# A Minibinder at a Tyrosine-Centred Site on a Gas Vesicle Protein

Let's begin with a tyrosine. It sat on a helix of our target, a gas vesicle protein from an unclassified Mesorhizobium, with nonpolar residues to one side and charged ones to the other.

Here is the target: MDDQSQNEAARSAIEDRTDAFIRSLAEYANGAGLGVGITVLSHGMLVSGITMSNVDFFKQAKDKWSEATPLNGASEVAEDAKKLLLGHADNMMQLMRDFNAKGRDQDPPDFDLPVYLHLQDARIMAPGQPSIKVDYWRCRIDQISGFTLGQITD

And here is the starting minibinder: SIDKNIQLKGDLKVSEKFFKKDEKYFLKLGNKFESGNITQEEYEIFLAKSMVFALYLLFKEQEKEKKKQ

In silico complex, binder last:
């Protein structure tokens, strides 16, 4: 069994389980940096926001991590652990950049399909409750049961 | 209520670079559509990509108008 056959099977499984429009919005957010306002239904709740790249999502997480202060102040061990974790975040972001651009200009194309949709300026809404604003949100595309373009405002 | 204007954000250089890389695949799907040799799954992907490309063109025009004031 070769890697190309396994990649084709994994790609087909994702295509079977996910909405092509949501995949394309996520794909272009990740690769092209295109942000589009959207409202999705997931796990019985509405989540509204503007699409964002997976790289930028983890960059914001890394930035918050880089500002963290160890509980007992700075120690050499704690600072070394923090540097290690920030280095792993950098590596993960670079891997995501490479995957986002990989294989699109080949015949056949050889690029990974997105599994997650990332949103900035997000709101999480449940019936009868005030919305909860979050800076960013990550959700599985296969758990989106509905959507419309446009962010919810009120 | 849902905002009637679709919010569009991005970086034109990054977007253009990515669409150039995706162009071969998009054109291949378009050729399959025109010749009638397209599967249902490929057709759905082609429609989805066409819609996102239209959103990109709207974003590009929006950015041009901002520079004119």
């Amino acid at each position: 069994m070769d890697d190309q056959s396994q990649n084709e099977a994994a790609r087909s499984a994702i295509e079977d389980r996910t909405d092509a429009f949501i995949r394309s919005l996520a794909e272009y957010a990740n690769g092209a940096g295109l942000g589009v306002g959207i409202t999705v239904l997931s796990h019985g709740m509405l989540v509204s926001g503007i699409t964002m790249s997976n790289v930028d999502f983890f960059k914001q997480a890394k930035d918050k991590w880089s500002e963290a202060t160890p509980l007992n102040g700075a120690s050499e061990v704690a600072e070394d652990a923090k540097k290690l974790l920030l280095g792993h975040a950098d590596n993960m972001m670079q891997l995501m950049r490479d995957f986002n651009a990989k294989g699109r200009d080949q015949d056949p194309p050889d690029f990974d399909l997105p599994v997650y949709l990332h949103l900035q300026d997000a709101r999480i809404m449940a019936p009868g409750q005030p919305s909860i604003k979050v800076d960013y949100w990550r959700c599985r595309i296969d758990q989106i049961s509905g959507f419309t373009l446009g962010q919810i405002t009120d | 209520s849902i905002d009637k204007n679709i919010q569009l954000k991005g970086d034109l250089k990054v977007s253009e670079k990515f669409f150039k890389k995706d162009e071969k695949y998009f054109l291949k799907l378009g050729n399959k559509f025109e010749s009638g040799n397209i599967t249902q799954e490929e057709y759905e992907i082609f429609l989805a990509k066409s819609m996102v490309f239209a959103l990109y063109l709207l974003f590009k025009e929006q950015e041009k108008e901002k520079k004119k004031q």

Every structure and every effect on binding that follows was computed, not measured.

The binder laid its N-terminal loop along the target's strands and set two helices around that tyrosine, Tyr28. In each round, a script made one or more replacements in the best design so far, which we'll call the parent.

## The binder's helices

Round 1 was D22P, in the binder's first helix. Asp22 had hydrogen-bonded to the target's Tyr28 and formed a salt bridge with its Arg104. Predicted affinity decreased sharply, and the starting design remained the parent. The variant could not be placed reliably on the target. Proline lacks the amide hydrogen that helices rely on, so it probably distorted this one.

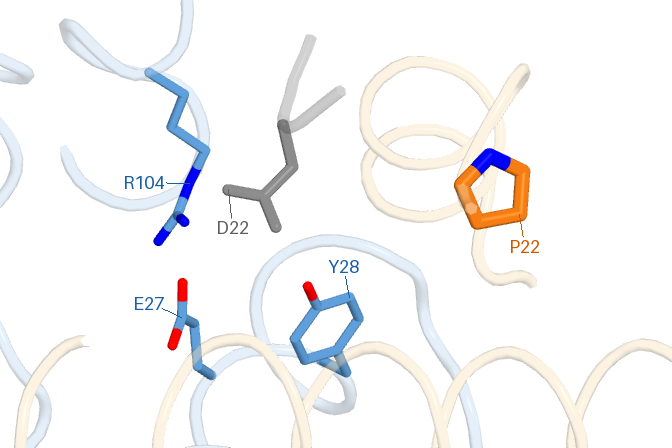
D22P laid onto the parent's pose, with the old side chain gray, the new one orange, and target residues Glu27, Tyr28 and Arg104 blue. Only one of the repeated predictions is pictured each time, with dashes for its possible hydrogen bonds; only those that persist from model to model count as bonds in the text.

Round 2 brought E44R to the second helix, where Glu44 had only grazed the target's Ala20. Predicted affinity was about the same, so the parent stayed. Arg44 reached the target's Asp16 and formed a salt bridge, but an exposed ion pair competes with water and may have been worth little.

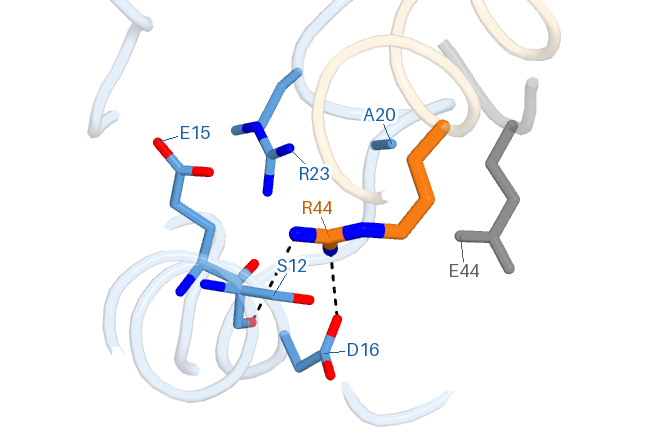
E44R, with target residues including Asp16, Ala20 and Arg23.

In round 3, L47A shortened a binder leucine that had brushed the target's Phe21. Predicted affinity hardly moved, and the replacement was not kept. Alanine made similarly faint contact, suggesting that the longer side chain had contributed little.

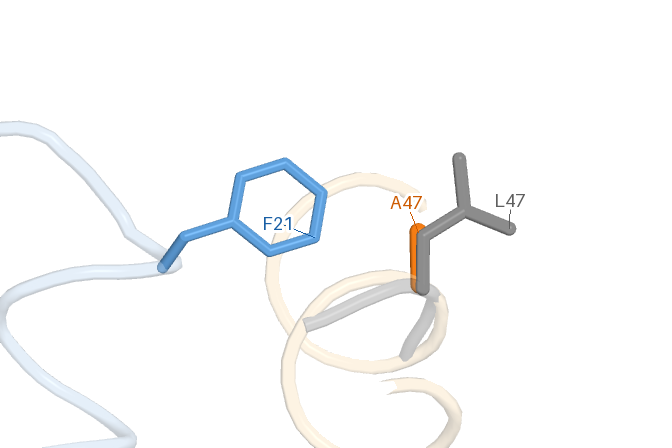
L47A beside the target's Phe21.

## The N-terminal loop and the rim

Round 4 combined D3E, K21V and E44I. The binder's Asp3 had shared a backbone hydrogen bond with target Gln151, while Lys21 had skimmed target Arg104 and Asp105, and Glu44 target Ala20. Predicted affinity was lower, and the set was dropped. Val21 rested against the target's Arg104 and Pro109, and Ile44 remained peripheral. Glu3 lost the backbone bond, and the binder's Gln7 and Lys9 also gave up hydrogen bonds, so a loosened loop is a plausible explanation.

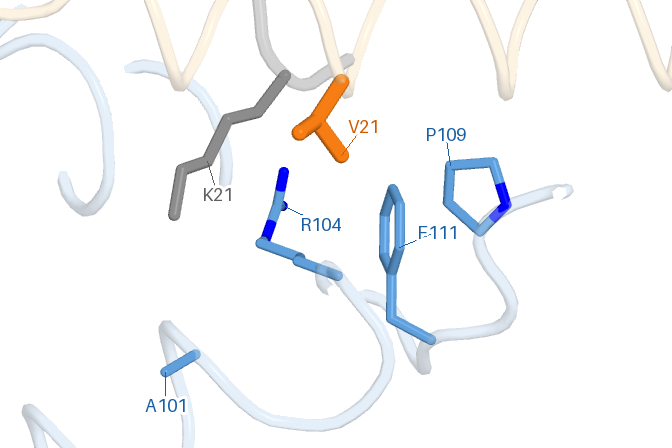
K21V, with target residues Ala101, Arg104, Pro109 and Phe111.

Next, round 5 joined K9F, E44K and A48Y. The binder's Lys9 had bonded to the target's Gly35 backbone and Gln120 while lying against Ile50. Binder Ala48 had nestled against target Ala20 and Phe21, with Glu44 at the fringe. Predicted affinity was far lower, and the parent stood. No dependable binding arrangement emerged. Phenylalanine may have removed a useful polar tip, or tyrosine may have crowded the helices, but we can't separate those effects.

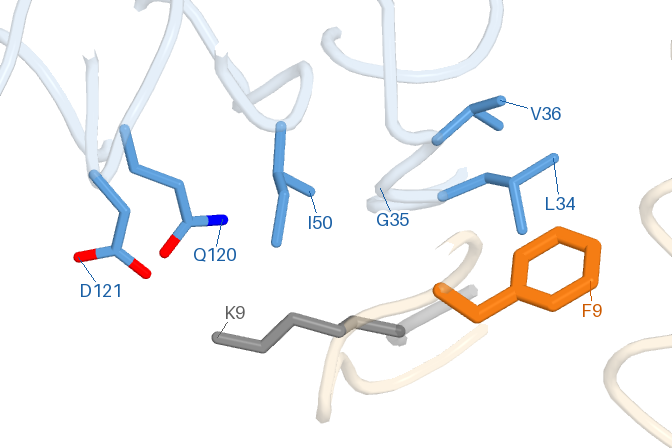
K9F laid onto the parent's pose, near target residues Gly35, Ile50, Gln120 and Asp121.

Round 6, S1H, changed the binder's first residue, whose backbone had paired with the target's Thr153. Predicted affinity was essentially unchanged, and serine stayed. His1 found no lasting contact, which suggests that the tip of the chain mattered little.

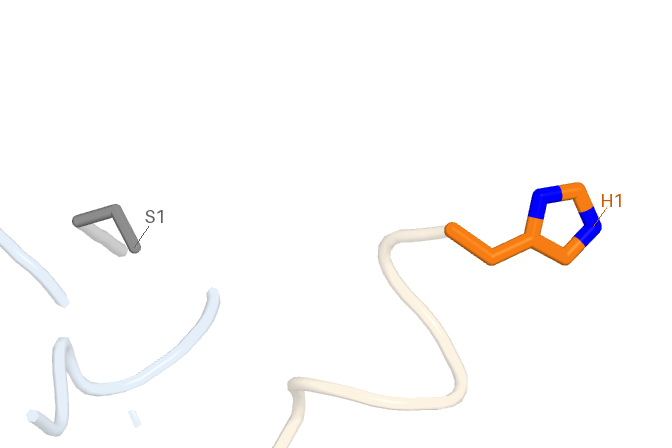
S1H, with the old binder laid onto the new pose and no target residue near enough to draw.

One residue along, round 7 made I2L, where isoleucine had leaned on the target's Gly150 and Ile152. Predicted affinity held level, so the parent was retained. Leu2 met the target's Thr148 and Gly150, apparently trading one modest contact for another.

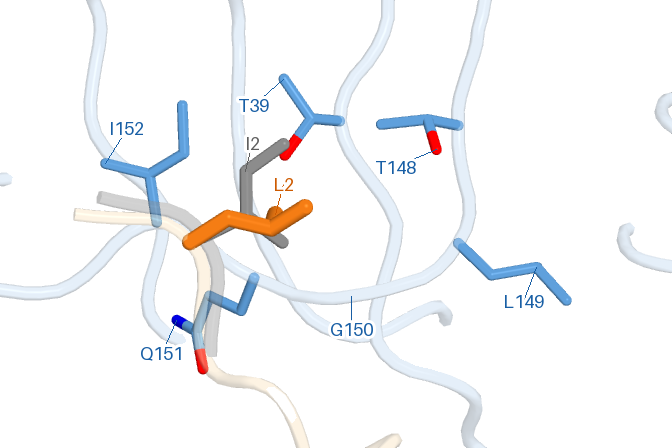
I2L, with target residues including Thr148, Gly150 and Ile152.

Round 8 grouped S15W, K24N and E44I. The binder's Ser15 had hydrogen-bonded to the backbone of target Ala32. Lys24 had lightly met target Gln106 and Asp107, as Glu44 had target Ala20. Predicted affinity decreased, and none was kept. Trp15 lay against the target's Leu34, which the binder's Phe59 no longer reached, while Asn24 and Ile44 offered little contact. Perhaps the bulky indole displaced existing packing, though it was never tested alone.

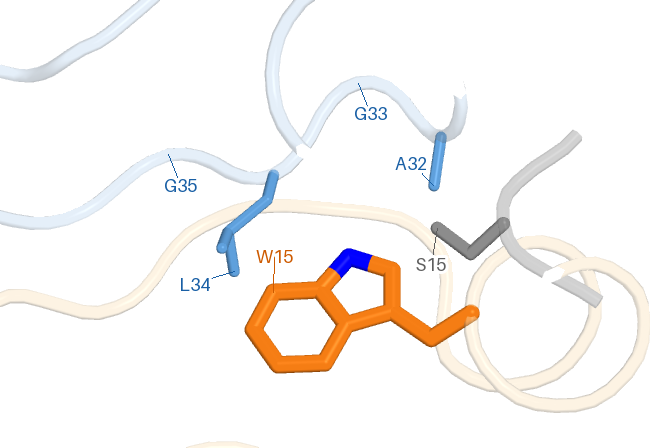
S15W beside target residues Ala32, Gly33, Leu34 and Gly35.

## Around the target's Tyr28

In round 9 the replacements were I6Y, E41I and K49I. The binder's Ile6 had touched target Leu149, and Glu41 had sat near the similarly charged target Asp16. Binder Lys49, although close to the target's positive Arg104, had formed a salt bridge with its Glu27 and both touched and hydrogen-bonded to Tyr28. Predicted affinity decreased steeply, leaving the parent in place. The modelled complex was too uncertain to read. Isoleucine cannot make lysine's polar bonds, which is one possible cause among several.

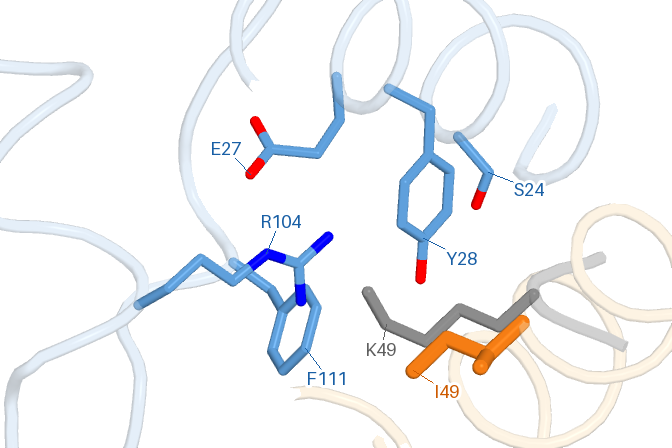
K49I, with target residues including Glu27, Tyr28 and Arg104.

Round 10 tried L8N, D11F and F18Q. The binder's Leu8 had covered target Val36, Asp11 had grazed target Ala32 and Gly33, and Phe18 had fitted among the target's Tyr28, Gly31, Ala32 and Arg104. Much lower predicted affinity ruled this set out. Again there was no trustworthy placement. Making two hydrophobic contact residues polar probably cost nonpolar burial, although Phe11 may have contributed too.

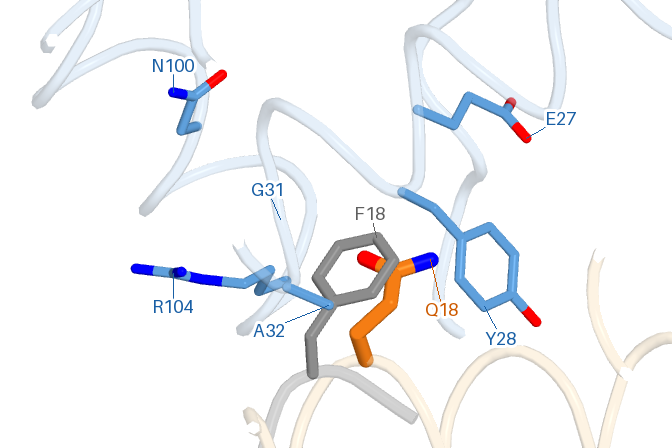
F18Q among target residues including Tyr28, Gly31, Ala32 and Arg104.

## The target's strands and the adjoining turn

Round 11 was K9N alone. Recall that this binder lysine had engaged the target's Gly35, Ile50 and Gln120. Predicted affinity came out lower, and asparagine was not kept. The binder shifted, with Asn9 bonding to the target's Gly37 backbone and Gln151, and the loop pairing with the strands in a different register. Asparagine was probably too short to cross Ile50 and reach Gln120.

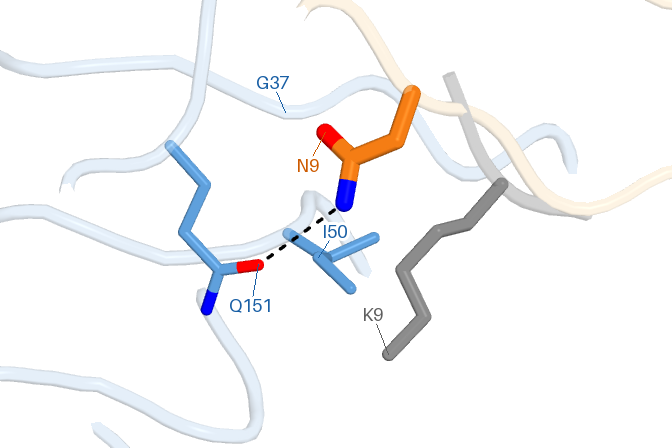
K9N, with the old binder laid onto the new pose, near target residues Gly37, Ile50 and Gln151.

Round 12 made K9R, at the same lysine with the same partners. Predicted affinity increased, and this variant became the parent. Arg9 preserved the contacts with the target's Gly35, Ile50 and Gln120 and added a salt bridge to its Asp121. The likely advantage was a long stem ending in a broad, positive group that could serve both polar neighbours.

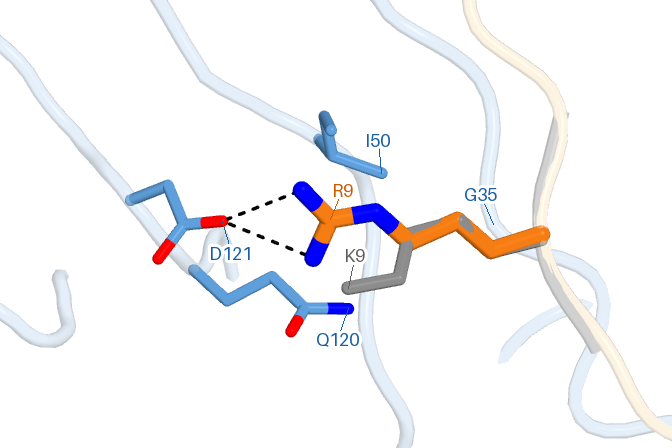
K9R, with target residues Gly35, Ile50, Gln120 and Asp121.

In round 13, S15Q replaced the serine that had bonded to the backbone of target Ala32. There was no appreciable change in predicted affinity, and the parent stayed. Gln15 lay against the target's Ala32 and Leu34, so the added packing may have roughly repaid the lost hydrogen bonding.

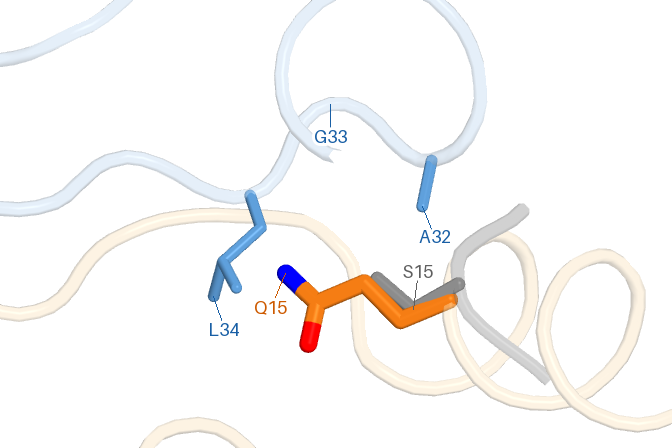
S15Q beside target residues Ala32, Gly33 and Leu34.

Round 14 combined S1K, Q7F and K24Y. The binder's Ser1 had bonded to target Thr153, and Lys24 had skirted target Asp105 and Asp107. Binder Gln7 had sat among the target's Gly37, Ile50 and Gln151, bonding to the backbones of Gly37 and Gln151. Predicted affinity was much lower, and the set was discarded. Phe7 retained only the Ile50 contact, while Lys1 and Tyr24 scarcely reached the target. Losing the loop's attachment at position 7 seems the likeliest cause, though it wasn't isolated.

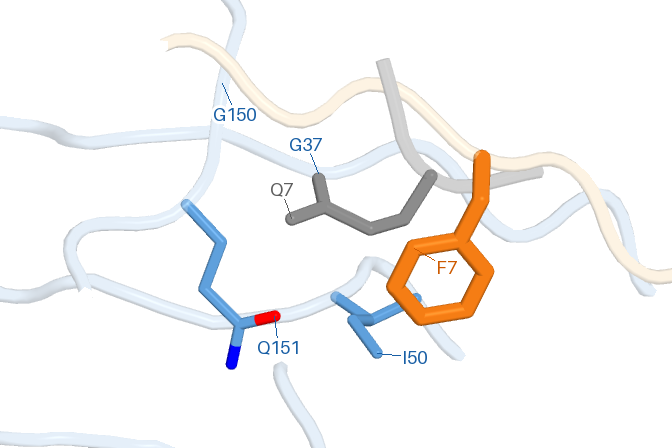
Q7F, with target residues Gly37, Ile50, Gly150 and Gln151.

Round 15 brought S1M, Y25K and V52I. The binder's Ser1 had held target Thr153, Tyr25 had rested on target Pro109 and Phe111, and Val52 had sat amid the target's Phe21, Ser24, Leu25 and Tyr28. A large decrease in predicted affinity followed, so the parent remained. Ile52 kept valine's neighbours, but Met1 and Lys25 had no stable partners, and the binder shifted. The loss of the aromatic ring and of several loop contacts may have unsettled it.

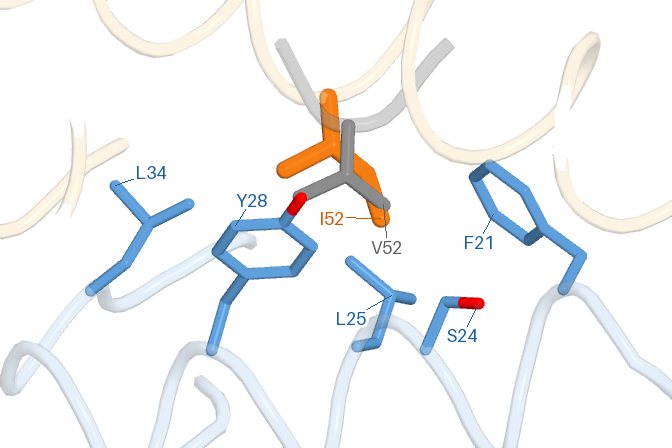
V52I among target residues Phe21, Ser24, Leu25, Tyr28 and Leu34.

## The helical face and its charged border

Round 16 was D22K, reversing the charge of the aspartate that had bonded to the target's Tyr28 and Arg104. Predicted affinity was higher, and Lys22 joined Arg9 in the parent. The lysine formed salt bridges with the target's Glu27 and Asp107, hydrogen-bonded to its backbone at Gly103 and Gln106, and still lay against Arg104. Nearby, binder Lys21 gained a bridge to target Asp105, although binder Lys28 lost its own to Asp107. Notice that the target's arginine was surrounded by acids and backbone carbonyls, which together apparently suited a positive partner.

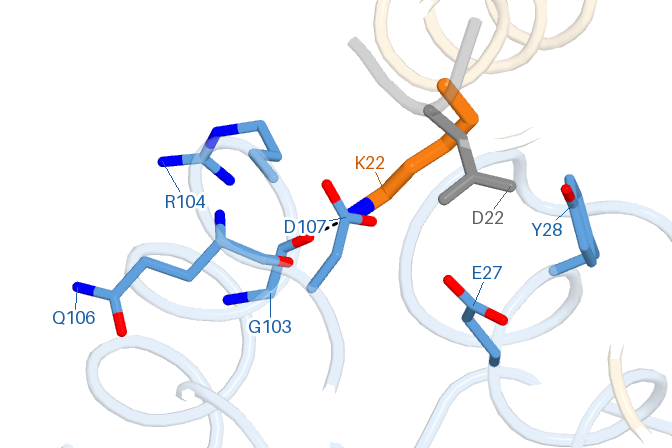
D22K, with target residues Glu27, Tyr28, Gly103, Arg104, Gln106 and Asp107.

Round 17 put together L8F, S15Q and V52I. The binder's Leu8 had touched target Val36, Ser15 had bonded to target Ala32, and Val52 had met the target's Phe21, Ser24, Leu25 and Tyr28. Predicted affinity increased, and all three were carried forward. Phe8 and Ile52 kept their predecessors' partners, while Gln15 lay against target Ala32 and Leu34. Larger side chains may have filled the space more snugly, but the contacts don't clearly explain the gain. S15Q had been neutral on an earlier parent, and neither of the others was tried alone.

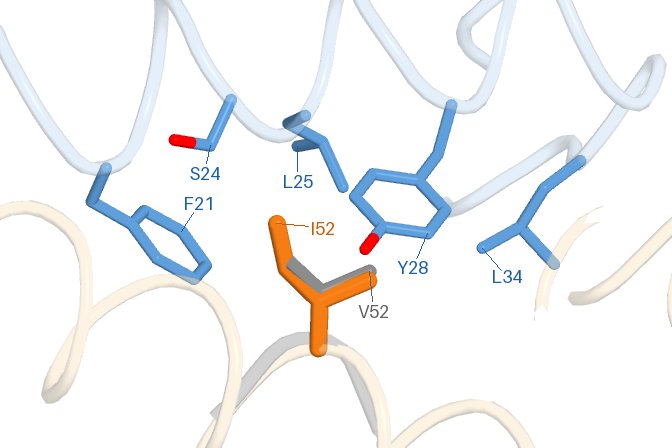
V52I, with the old binder laid onto the new pose, near target residues including Phe21, Leu25 and Tyr28.

In round 18, K49P replaced the binder lysine that had bonded to the target's Glu27 and Tyr28. Predicted affinity decreased greatly, and lysine stayed. Pro49 touched only the target's Ser24, and the binder moved. Proline removed the polar bonds and probably strained the second helix as well.

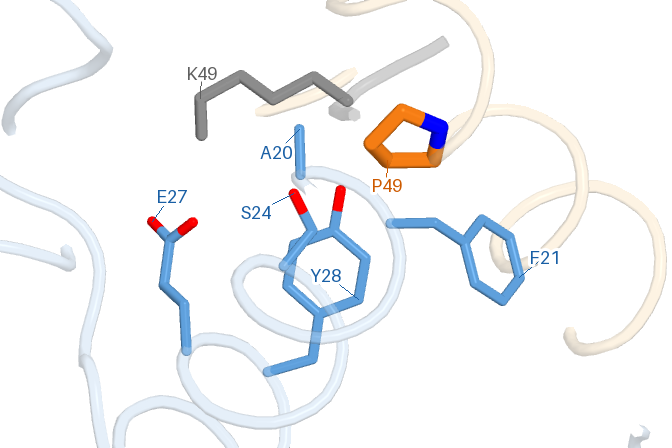
K49P, with target residues including Ser24, Glu27 and Tyr28.

Round 19, Y43E, changed a binder tyrosine with no persistent target contact. Predicted affinity stayed about where it was, and the parent was kept. Glu43 found no partner either, presumably because this position lay outside the interface.

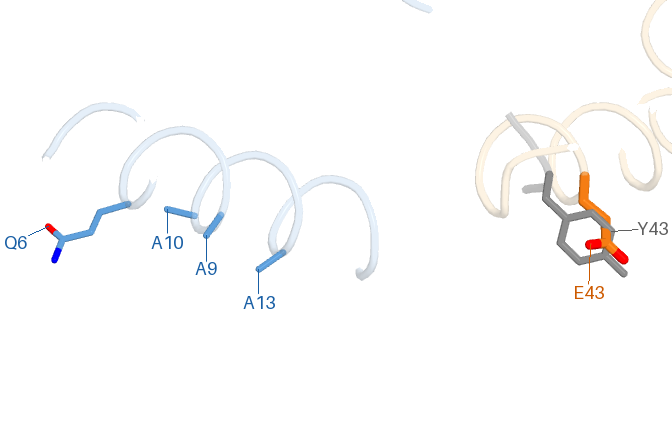
Y43E, with target residues Gln6, Ala9, Ala10 and Ala13.

## The whole interface

The best design was the one from round 17, carrying L8F, K9R, S15Q, D22K and V52I, and its predicted affinity was far higher than the starting design's.

Here is its sequence: SIDKNIQFRGDLKVQEKFFKKKEKYFLKLGNKFESGNITQEEYEIFLAKSMIFALYLLFKEQEKEKKKQ

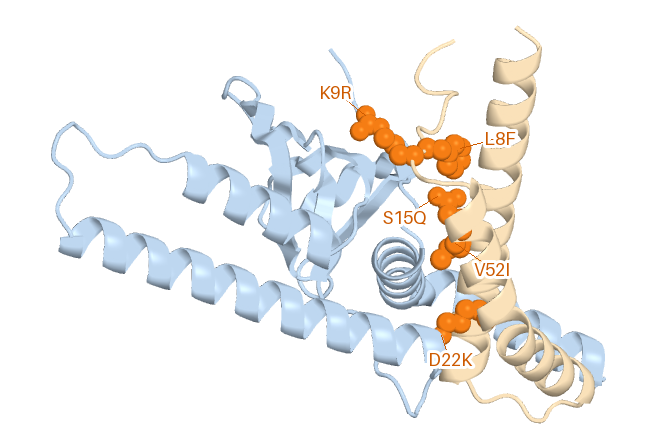
The final complex, with the target pale blue, the binder pale orange, and side chains that differ from the start as orange spheres.

So what did this target want from a binder? Most clearly, the predictions favored long, positive side chains at two binder positions: arginine at 9, reaching target Gln120 and Asp121, and lysine at 22, between target Glu27 and Asp107. They also favored keeping binder Lys49 beside target Glu27 and Tyr28.

On the less direct evidence of combined replacements, they favored glutamine at binder position 7 to fasten the loop, and hydrophobic side chains at 6 and 8 against the strands. Against the target's helix, the preferred design had phenylalanine at 18, a small alanine at 48 and isoleucine at 52. Single replacements at binder positions 1, 2, 43, 44 and 47 made little difference, even when one added a salt bridge.

The predictions argued against proline at helical positions 22 and 49, and against a short side chain at 9. More tentatively, they disfavored aromatic rings in place of the loop's hydrogen-bonding side chains at 7 and 9, and polar residues in place of the hydrophobic ones at 8 and 18.